Fitting a minibinder to the loops and charges of an mRNA interferase

How does a small helical protein grip a surface where greasy side chains sit among lysines, an arginine and a glutamate? That is the problem at this site on an mRNA interferase from Bacillota, an RNA-cutting enzyme. Every structure and outcome here is a computer prediction, with binding judged by a model's interface score rather than by experiment.

Target sequence: MLRNNWSYRRGDIYLADLGEHRGHIQGGIRPVINIQNNSGSFFGPTLIVVPLTTELKKLKQPTHYVLNKQHGLNEPSMSVAEQIVTINKGQIIKYLGRTSQKHMQRIDESIRASLHLDPEDPFPIPECVEFP

Starting binder, 66 residues: QSLESVIQQALRMARAGKKDEAYDYLERLLDMKKREKDSDNRKQIKSYINAILEIVEIVEDARDNQ

Folding the sequences together gives this model.
């Protein structure tokens, strides 16, 4: 359990209850990484997070990143940046640790890819589709 | 292909710094682990997967520090 005056920071890893799975949207009790800025994390009632899964697949997808040897995680876990979600702080079960600087840099890259924040599109699609 | 062959290819790619190719072989190992019915064999495959992931990270770190 977190202390009453806990200071939420970007890069924190929490165990959180995401509720029931909703189709392809991640649910259940799992680790999440806080990616919200420190001001919003400190003052607001919510966090913006990326879920982690121990089900490693599609490892080359640029929105995925495998955290190996991360303090607070007992096994390699994969961040799934395409599943960014807002949670209430009340969904947090406990603090697991803080993402290492190296891991957070890689996660930031995966977020940029997922949200197309870099100038180049990592997943281009045809610009024109001709209808019959 | 045999489990030993896939492990050796993944290790070779990881040591060479060929991360994408190492991940291709790792995905094969993950699938083999999923289909493996013997718990001791699954633990062994998991151990190799973890070792290969560590080598990928070590090689990346060595290149970043040059």
């Amino acid at each position: 359990m977190l202390r009453n005056n806990w200071s939420y920071r970007r890069g924190d890893i929490y165990l959180a209850d995401l509720g029931e799975h909703r189709g392809h949207i991640q649910g259940g009790i799992r680790p999440v990484i806080n990616i919200q800025n420190n001001s919003g994390s400190f003052f607001g009632p919510t966090l913006i997070v990326v879920p982690l899964t121990t089900e490693l697949k599609k490892l080359k997808q640029p929105t995925h990143y495998v955290l190996n040897k991360q303090h607070g995680l007992n096994e390699p876990s994969m961040s799934v940046a395409e599943q960014i979600v807002t949670i209430n702080k009340g969904q947090i079960i406990k603090y697991l640790g803080r993402t290492s600087q190296k891991h957070m840099q890689r996660i930031d890259e995966s977020i940029r890819a997922s949200l197309h924040l870099d100038p180049e599109d990592p997943f281009p699609i045809p610009e024109c589709v001709e209808f019959p | 292909q045999s489990l030993e062959s896939v492990i050796q290819q993944a290790l070779r790619m990881a040591r060479a710094g060929k991360k994408d190719e190492a991940y291709d072989y790792l995905e094969r190992l993950l699938d083999m682990k999923k289909r493996e019915k013997d718990s001791d064999n699954r633990k062994q495959i998991k151990s190799y997967i973890n070792a290969i992931l560590e080598i990928v990270e070590i090689v990346e770190d060595a290149r970043d520090n040059q």

The binder's helix 2 lies against the target loop from Leu56 to Lys60. Helix 3 runs past target Glu75, Pro76, Val66 and Asn68 to a helix bearing Lys102 and Arg106. All changes are in the binder, and each variant is compared with the current lead, initially the starting design.

1. Q: What does Glu27Thr + Leu53Met do? Glu27 hydrogen-bonds to the target's Leu59 backbone, and Leu53 rests on target Val66 and Pro76. A: The modelled interface deteriorates sharply, with no reliable placement of the binder. Threonine may be too short to reach the backbone, but either change could be responsible.

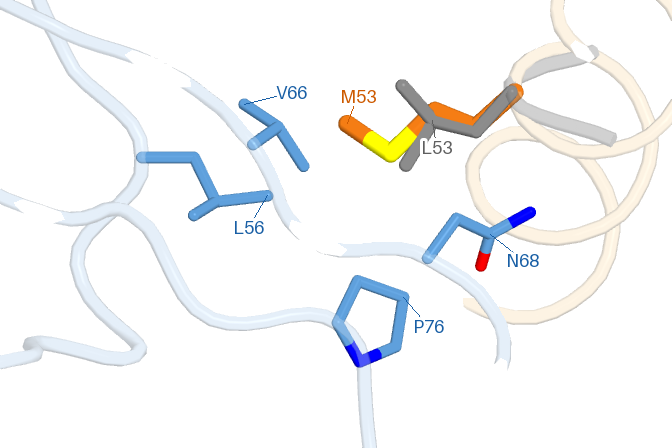
Leu53Met near Leu56, Val66, Asn68 and Pro76, with the old side chain gray, the new one orange and target residues blue. These views use one predicted model apiece and draw its polar contacts as dashes; some don't hold up in repeat predictions, and the text doesn't count them.

2. Q: How does Glu27Lys + Asp64Asn fare? It replaces that same glutamate and an aspartate paired with target Lys102 and Arg106. A: It is far inferior by the score, and the model cannot settle on a pose. Both changes remove negative charge facing positive parts of the target, a plausible cause.

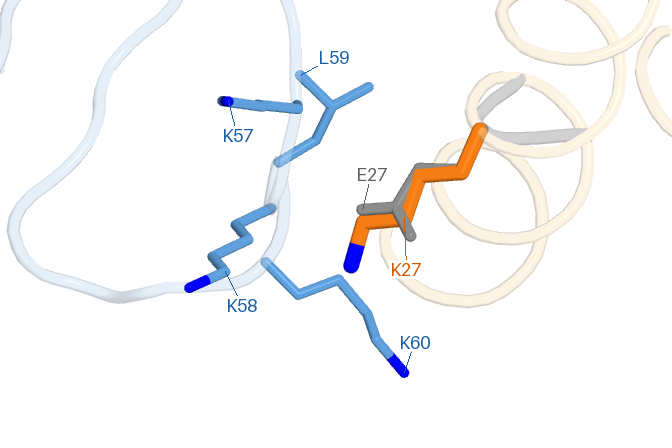
Glu27Lys by the target's Lys57–Lys60 loop, with the variant overlaid on the earlier pose.

3. Q: And Glu27Asp + Asn50Asp? Glu27 holds the target's Leu59 backbone, while Asn50 sits on target Pro76. A: The modelled interface improves, making this the current lead. Asp27 hydrogen-bonds to the backbones of both Lys58 and Leu59, Asp50 stays on Pro76, and binder Leu30 gains contact with Leu59. The shorter acid probably fits the loop's backbone NH groups more closely.

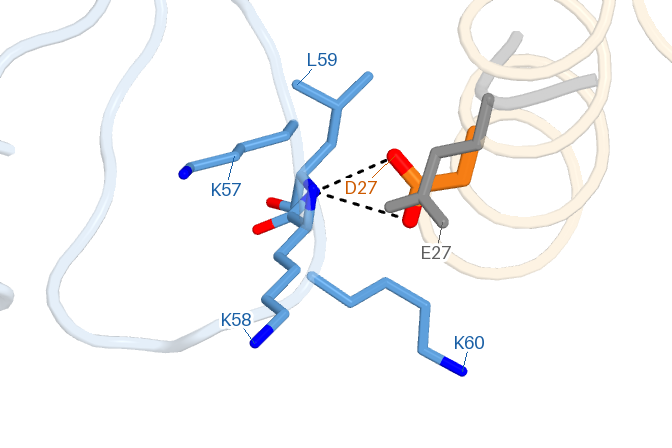
Glu27Asp beside target residues Lys57 to Lys60.

4. Q: What follows from Tyr23Val + Asp27Glu? Tyr23 lies against target Leu59 and Lys60, and Asp27 grips the neighboring backbone. A: The modelled interaction gets much weaker. Val23 touches the same residues, but Glu27 loses Lys58, and binder Asp20, Asp24 and Leu26 stop packing on the loop. A smaller side chain and a longer acid together seem to unseat helix 2.

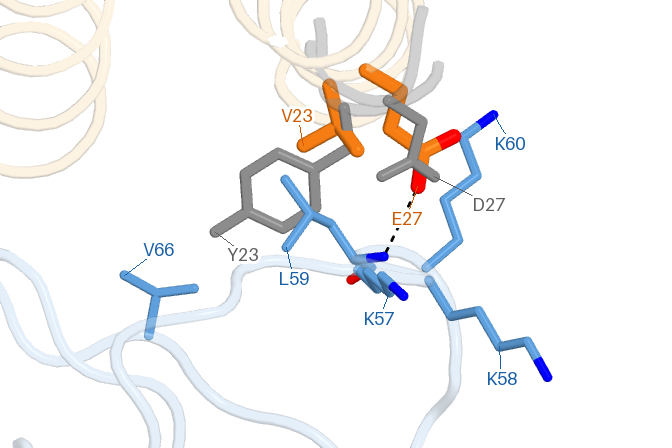
Tyr23Val and Asp27Glu with target Lys57 to Lys60 and Val66.

5. Q: What about Glu60Gln + Asp64Ser? In the current lead, these acids form salt bridges with target Arg106 and Lys102, respectively. A: The pair is expected to hurt badly. Gln60 has no lasting contact and Ser64 only grazes Arg106, suggesting that polarity cannot stand in for charge here.

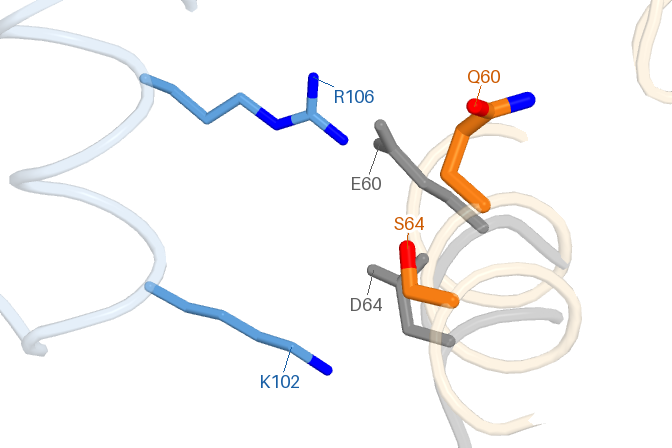
Glu60Gln and Asp64Ser opposite target Lys102 and Arg106.

6. Q: Does Val6Thr + Asp50Asn matter? Val6 is outside the interface, and Asp50 touches target Pro76. A: The prediction is essentially unchanged, so the current lead stays. Asn50 still meets Pro76, which hints that Asp27 supplied most of the gain in variant 3.

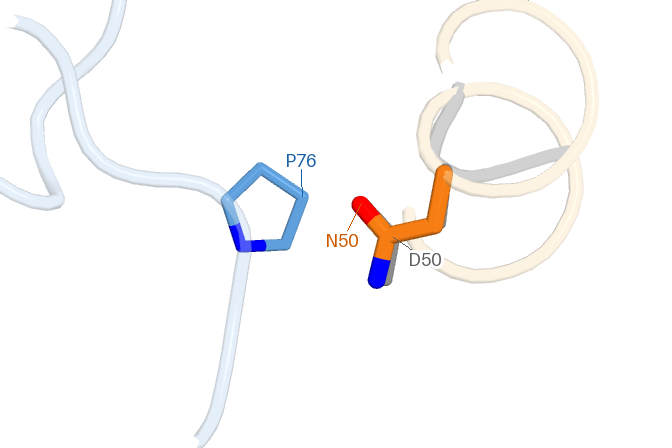
Asp50Asn next to target Pro76.

7. Q: Where does Asp24Asn + Glu60Gln land? The old acids pair with target Lys60 and Arg106, respectively. A: It is inferior by the score. Asn24 keeps a hydrogen bond to Lys60, while Gln60 hardly reaches Arg106. Losing the salt bridges is the likely cost.

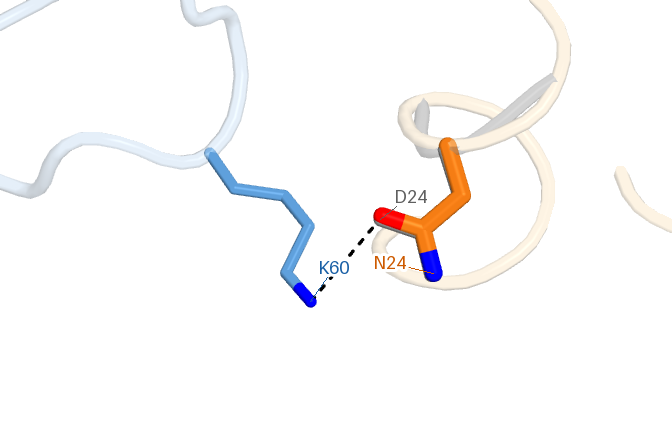
Asp24Asn facing target Lys60.

8. Q: What happens with Asp20Gln + Asp61Trp? Asp20 leans on target Lys60, and Asp61 pairs with target Lys102. A: Predicted binding falls steeply, and the binder's position becomes uncertain. Lost charge or tryptophan's bulk could explain it.

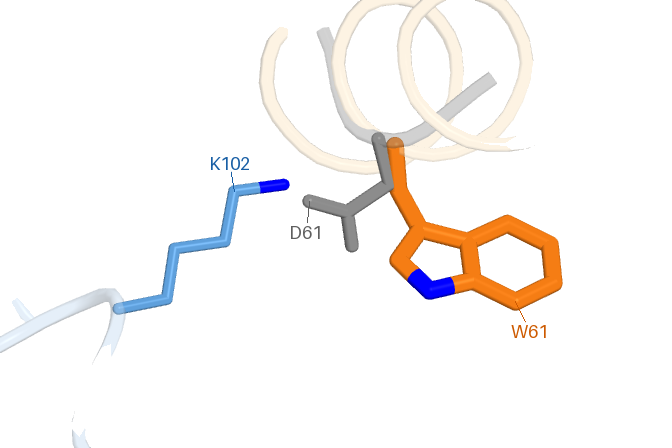
Asp61Trp near target Lys102, with the variant overlaid on the earlier pose.

9. Q: How about Tyr23Phe + Asp50Gln? Tyr23 covers target Leu59 and Lys60, and Asp50 meets target Pro76. A: The modelled interaction gets stronger, and both changes enter the current lead. The new residues keep the same partners, while binder Lys19 no longer sits near the like-charged target Arg106. Phenylalanine may suit the greasy surface of leucine and the lysine stem, though its effect is not isolated.

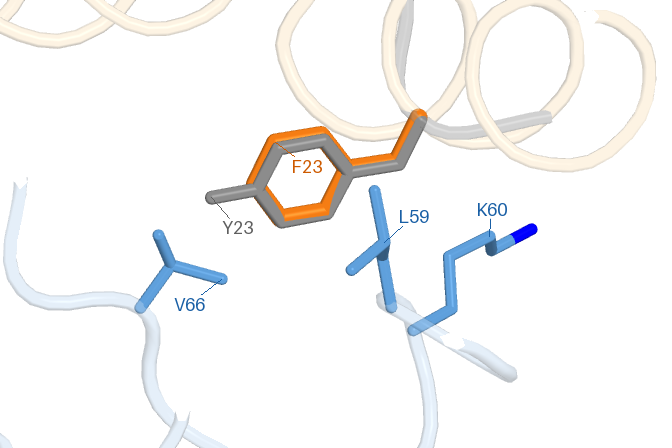
Tyr23Phe with target Leu59, Lys60 and Val66.

10. Q: What does Phe23Tyr + Asp61Glu bring? Phe23 rests on target Leu59 and Lys60, and Asp61 bridges to target Lys102. A: The modelled interface deteriorates. Tyr23 keeps its partners, but Glu61 only brushes Lys102, and binder Lys19 is back near Arg106. Either the hydroxyl or the longer acid could be the cost.

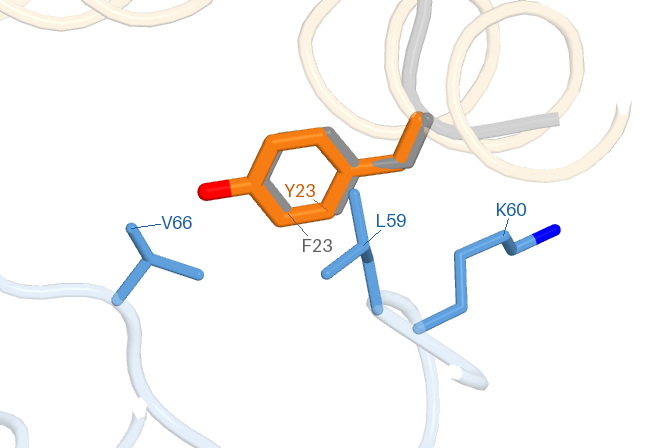
Phe23Tyr with target Leu59, Lys60 and Val66.

11. Q: And Leu11Glu + Gln50Asp? Leu11, in helix 1, has no regular target partner, while Gln50 touches target Pro76. A: This variant is superior by the score and becomes the current lead. Glu11 stays clear of the target and Asp50 remains on Pro76, so contacts do not explain the gain. Extra negative charge may suit this largely positive site.

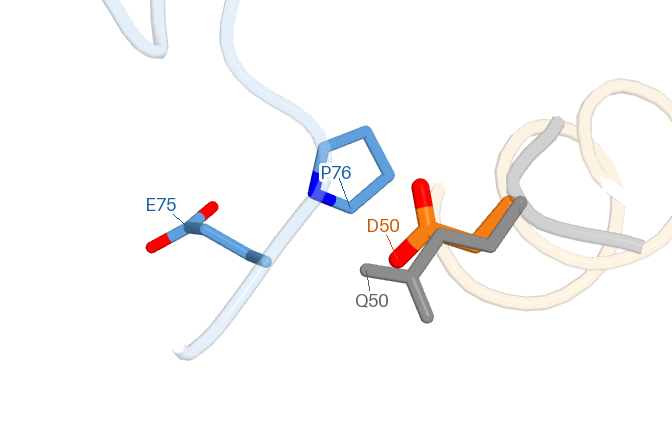
Gln50Asp beside target Glu75 and Pro76.

12. Q: What comes of Leu26Val + Lys46Gln? Leu26 touches target Leu59, and Lys46 forms a salt bridge with target Glu75. A: The modelled interaction weakens greatly. Val26 still reaches Leu59, but Gln46 loses Glu75 and Asp27 loses its backbone hydrogen bonds. Asp50 picks up target Lys69, suggesting that the binder has shifted.

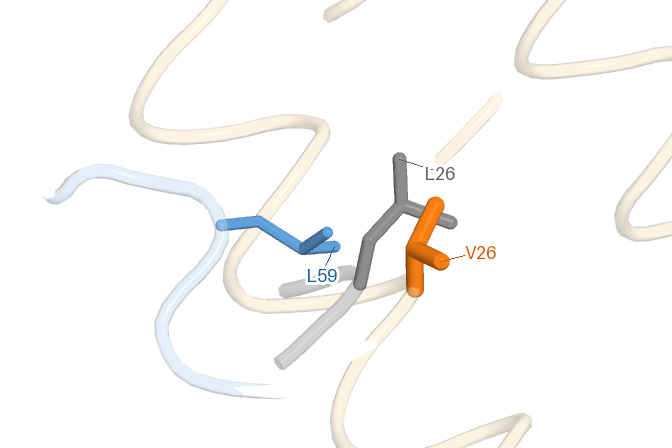
Leu26Val next to target Leu59.

13. Q: How does Lys46Arg + Asp61Glu compare? The old residues pair with target Glu75 and Lys102, respectively. A: These changes are expected to hurt. Arg46 keeps Glu75, touches Leu56 and hydrogen-bonds to the backbones of Thr54 and Pro76, yet Glu61 again scarcely meets Lys102. Asp61Glu, shared with variant 10, is the likelier culprit.

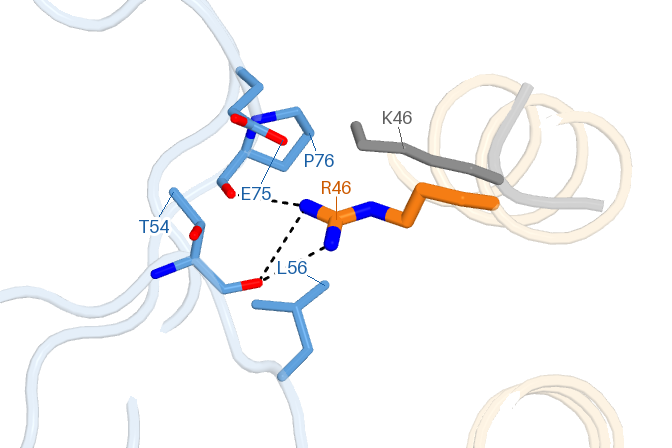
Lys46Arg among target Thr54, Leu56, Glu75 and Pro76.

14. Q: What is the effect of Leu30Gln + Asp64Trp? Leu30 spans target Leu56 and Leu59, and Asp64 pairs with target Lys102. A: By the score, it is far inferior. Gln30 retains only Leu56, while Trp64 lies against Lys102 and Gln105. That packing apparently cannot repay a lost salt bridge and a lost hydrophobic contact.

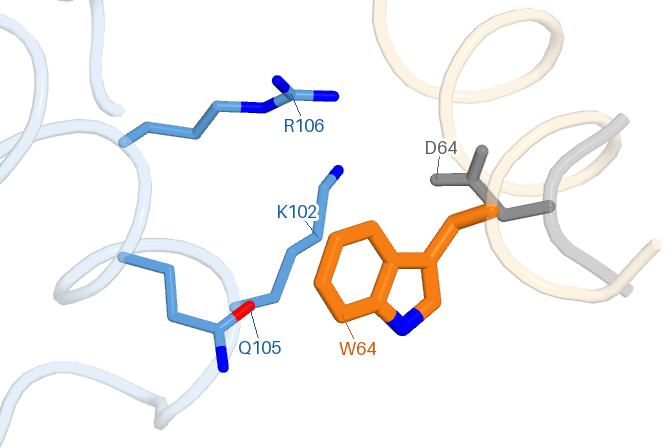
Asp64Trp near target Lys102, Gln105 and Arg106.

15. Q: What about Asp24Glu + Lys46Glu? Asp24 pairs with target Lys60, and Lys46 with target Glu75. A: The modelled interface deteriorates severely. Glu24 hardly contacts Lys60, and Glu46 faces a like charge in Glu75. Asp50 gains a bridge to target Lys69, but where an acid sits evidently matters more than overall charge.

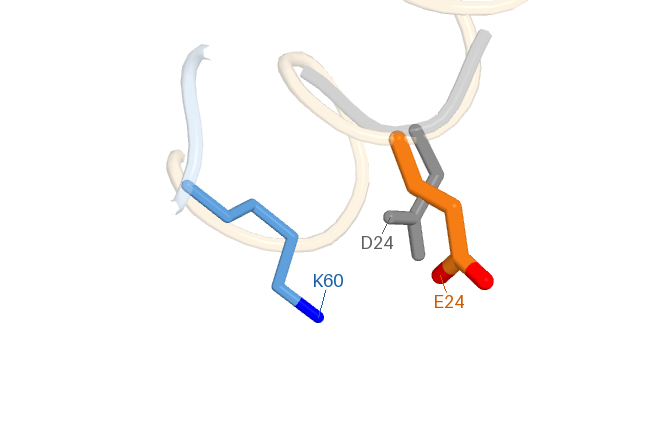
Asp24Glu facing target Lys60.

16. Q: Where does Asp27Ile + Leu30Met leave things? Asp27 binds the target backbone at Lys58 and Leu59, and Leu30 contacts target Leu56 and Leu59. A: Predicted binding is far weaker, with no dependable pose. Isoleucine's side chain cannot hydrogen-bond, probably the main problem, although methionine may contribute.

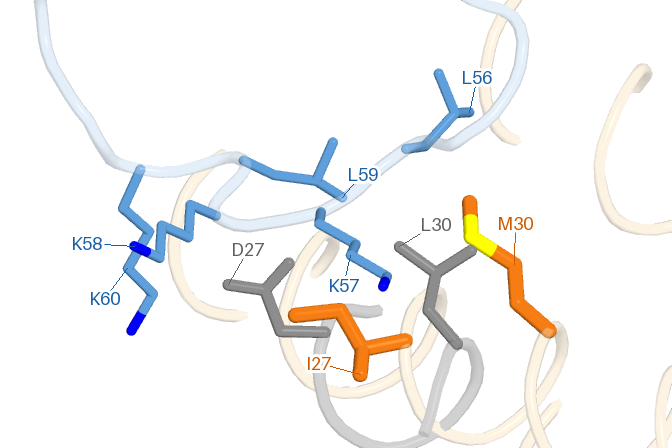
Asp27Ile and Leu30Met along target residues Leu56 to Lys60.

17. Q: What does Leu30Trp + Asp64Phe do? It replaces the leucine on target Leu56 and Leu59 and the acid paired with target Lys102. A: The modelled interaction gets weaker. Trp30 spreads over target Thr54 to Lys57 but misses Leu59, and Phe64 only skims Gln105. Binder Glu54 and Glu57 gain salt bridges while Leu53 leaves Pro76, so the rings may be displacing the helices.

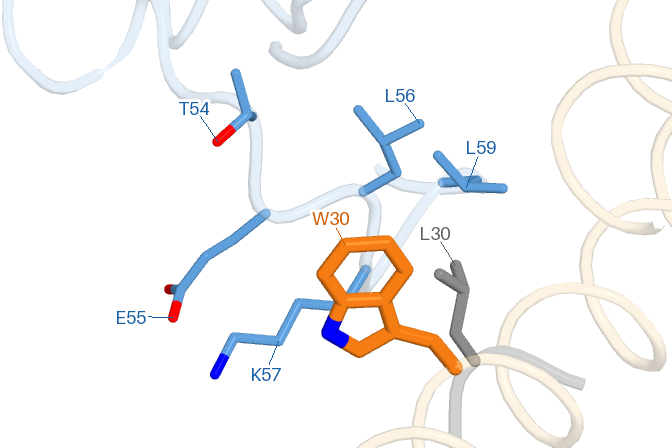
Leu30Trp with target Thr54 to Lys57 and Leu59.

18. Q: And Lys46Phe + Glu57Tyr? Lys46 pairs with target Glu75, and Glu57 hydrogen-bonds to target Asn68 and His103. A: The pair is expected to hurt greatly. Phe46 settles on Pro76 and Tyr57 on target Tyr65, while Asp27 loses Lys58. Trading polar links for ring packing seems to pull the binder out of register.

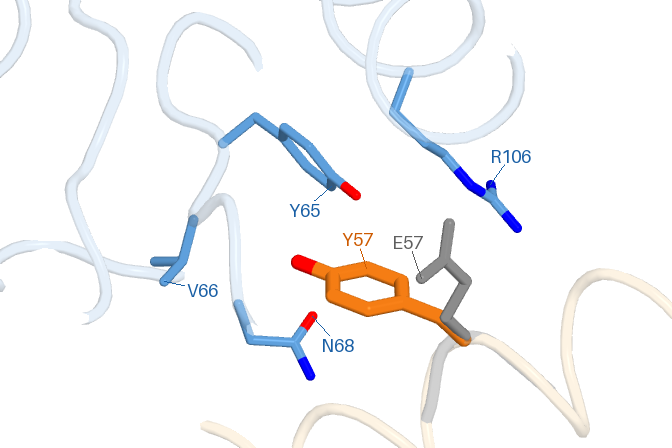
Glu57Tyr near target Tyr65, Val66, Asn68 and Arg106, with the old binder overlaid on the new pose.

19. Q: How does Asp27Glu + Asp50Asn fare? Asp27 holds the target's Lys58 and Leu59 backbones, and Asp50 touches target Pro76. A: The modelled interface deteriorates. Asn50 keeps Pro76, but Glu27 loses Lys58 and Asp24 stops packing on Lys60. Since Asp50Asn appeared harmless in variant 6, the longer acid at 27 is the probable cause.

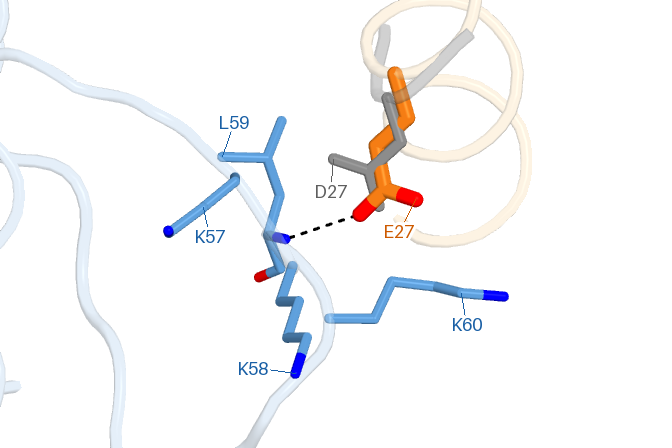
Asp27Glu beside target residues Lys57 to Lys60.

The best design is variant 11, which differs from the start by Leu11Glu + Tyr23Phe + Glu27Asp + Asn50Asp. It is far superior by the score, and its interface is predicted with confidence.

Final sequence: QSLESVIQQAERMARAGKKDEAFDYLDRLLDMKKREKDSDNRKQIKSYIDAILEIVEIVEDARDNQ

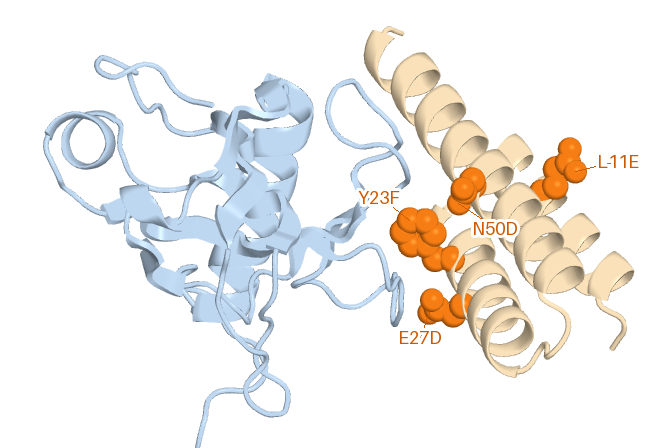
The final complex, with the target pale blue, the binder pale orange and side chains that differ from the start as orange spheres.

So what does this target want? Because changes came in pairs, single-position preferences are inferences. On helix 2, the predictions favor a short acid, Asp27, against the target's Lys58–Leu59 backbone. Around it, Phe23, Leu26 and Leu30 give hydrophobic cover to target Leu59, and Asp24 pairs with target Lys60.

On helix 3, they favor a positive residue at 46 for target Glu75, Leu53 on target Val66 and Pro76, and Glu57 for target Asn68 and His103. Glu60, Asp61 and Asp64 answer the target's Arg106 and Lys102. Position 50 accepts several polar side chains, with aspartate in the best design.

The predictions argue against neutralizing or reversing the paired charges, lengthening aspartates 24, 27 or 61 to glutamate, and replacing polar contacts with bulky rings.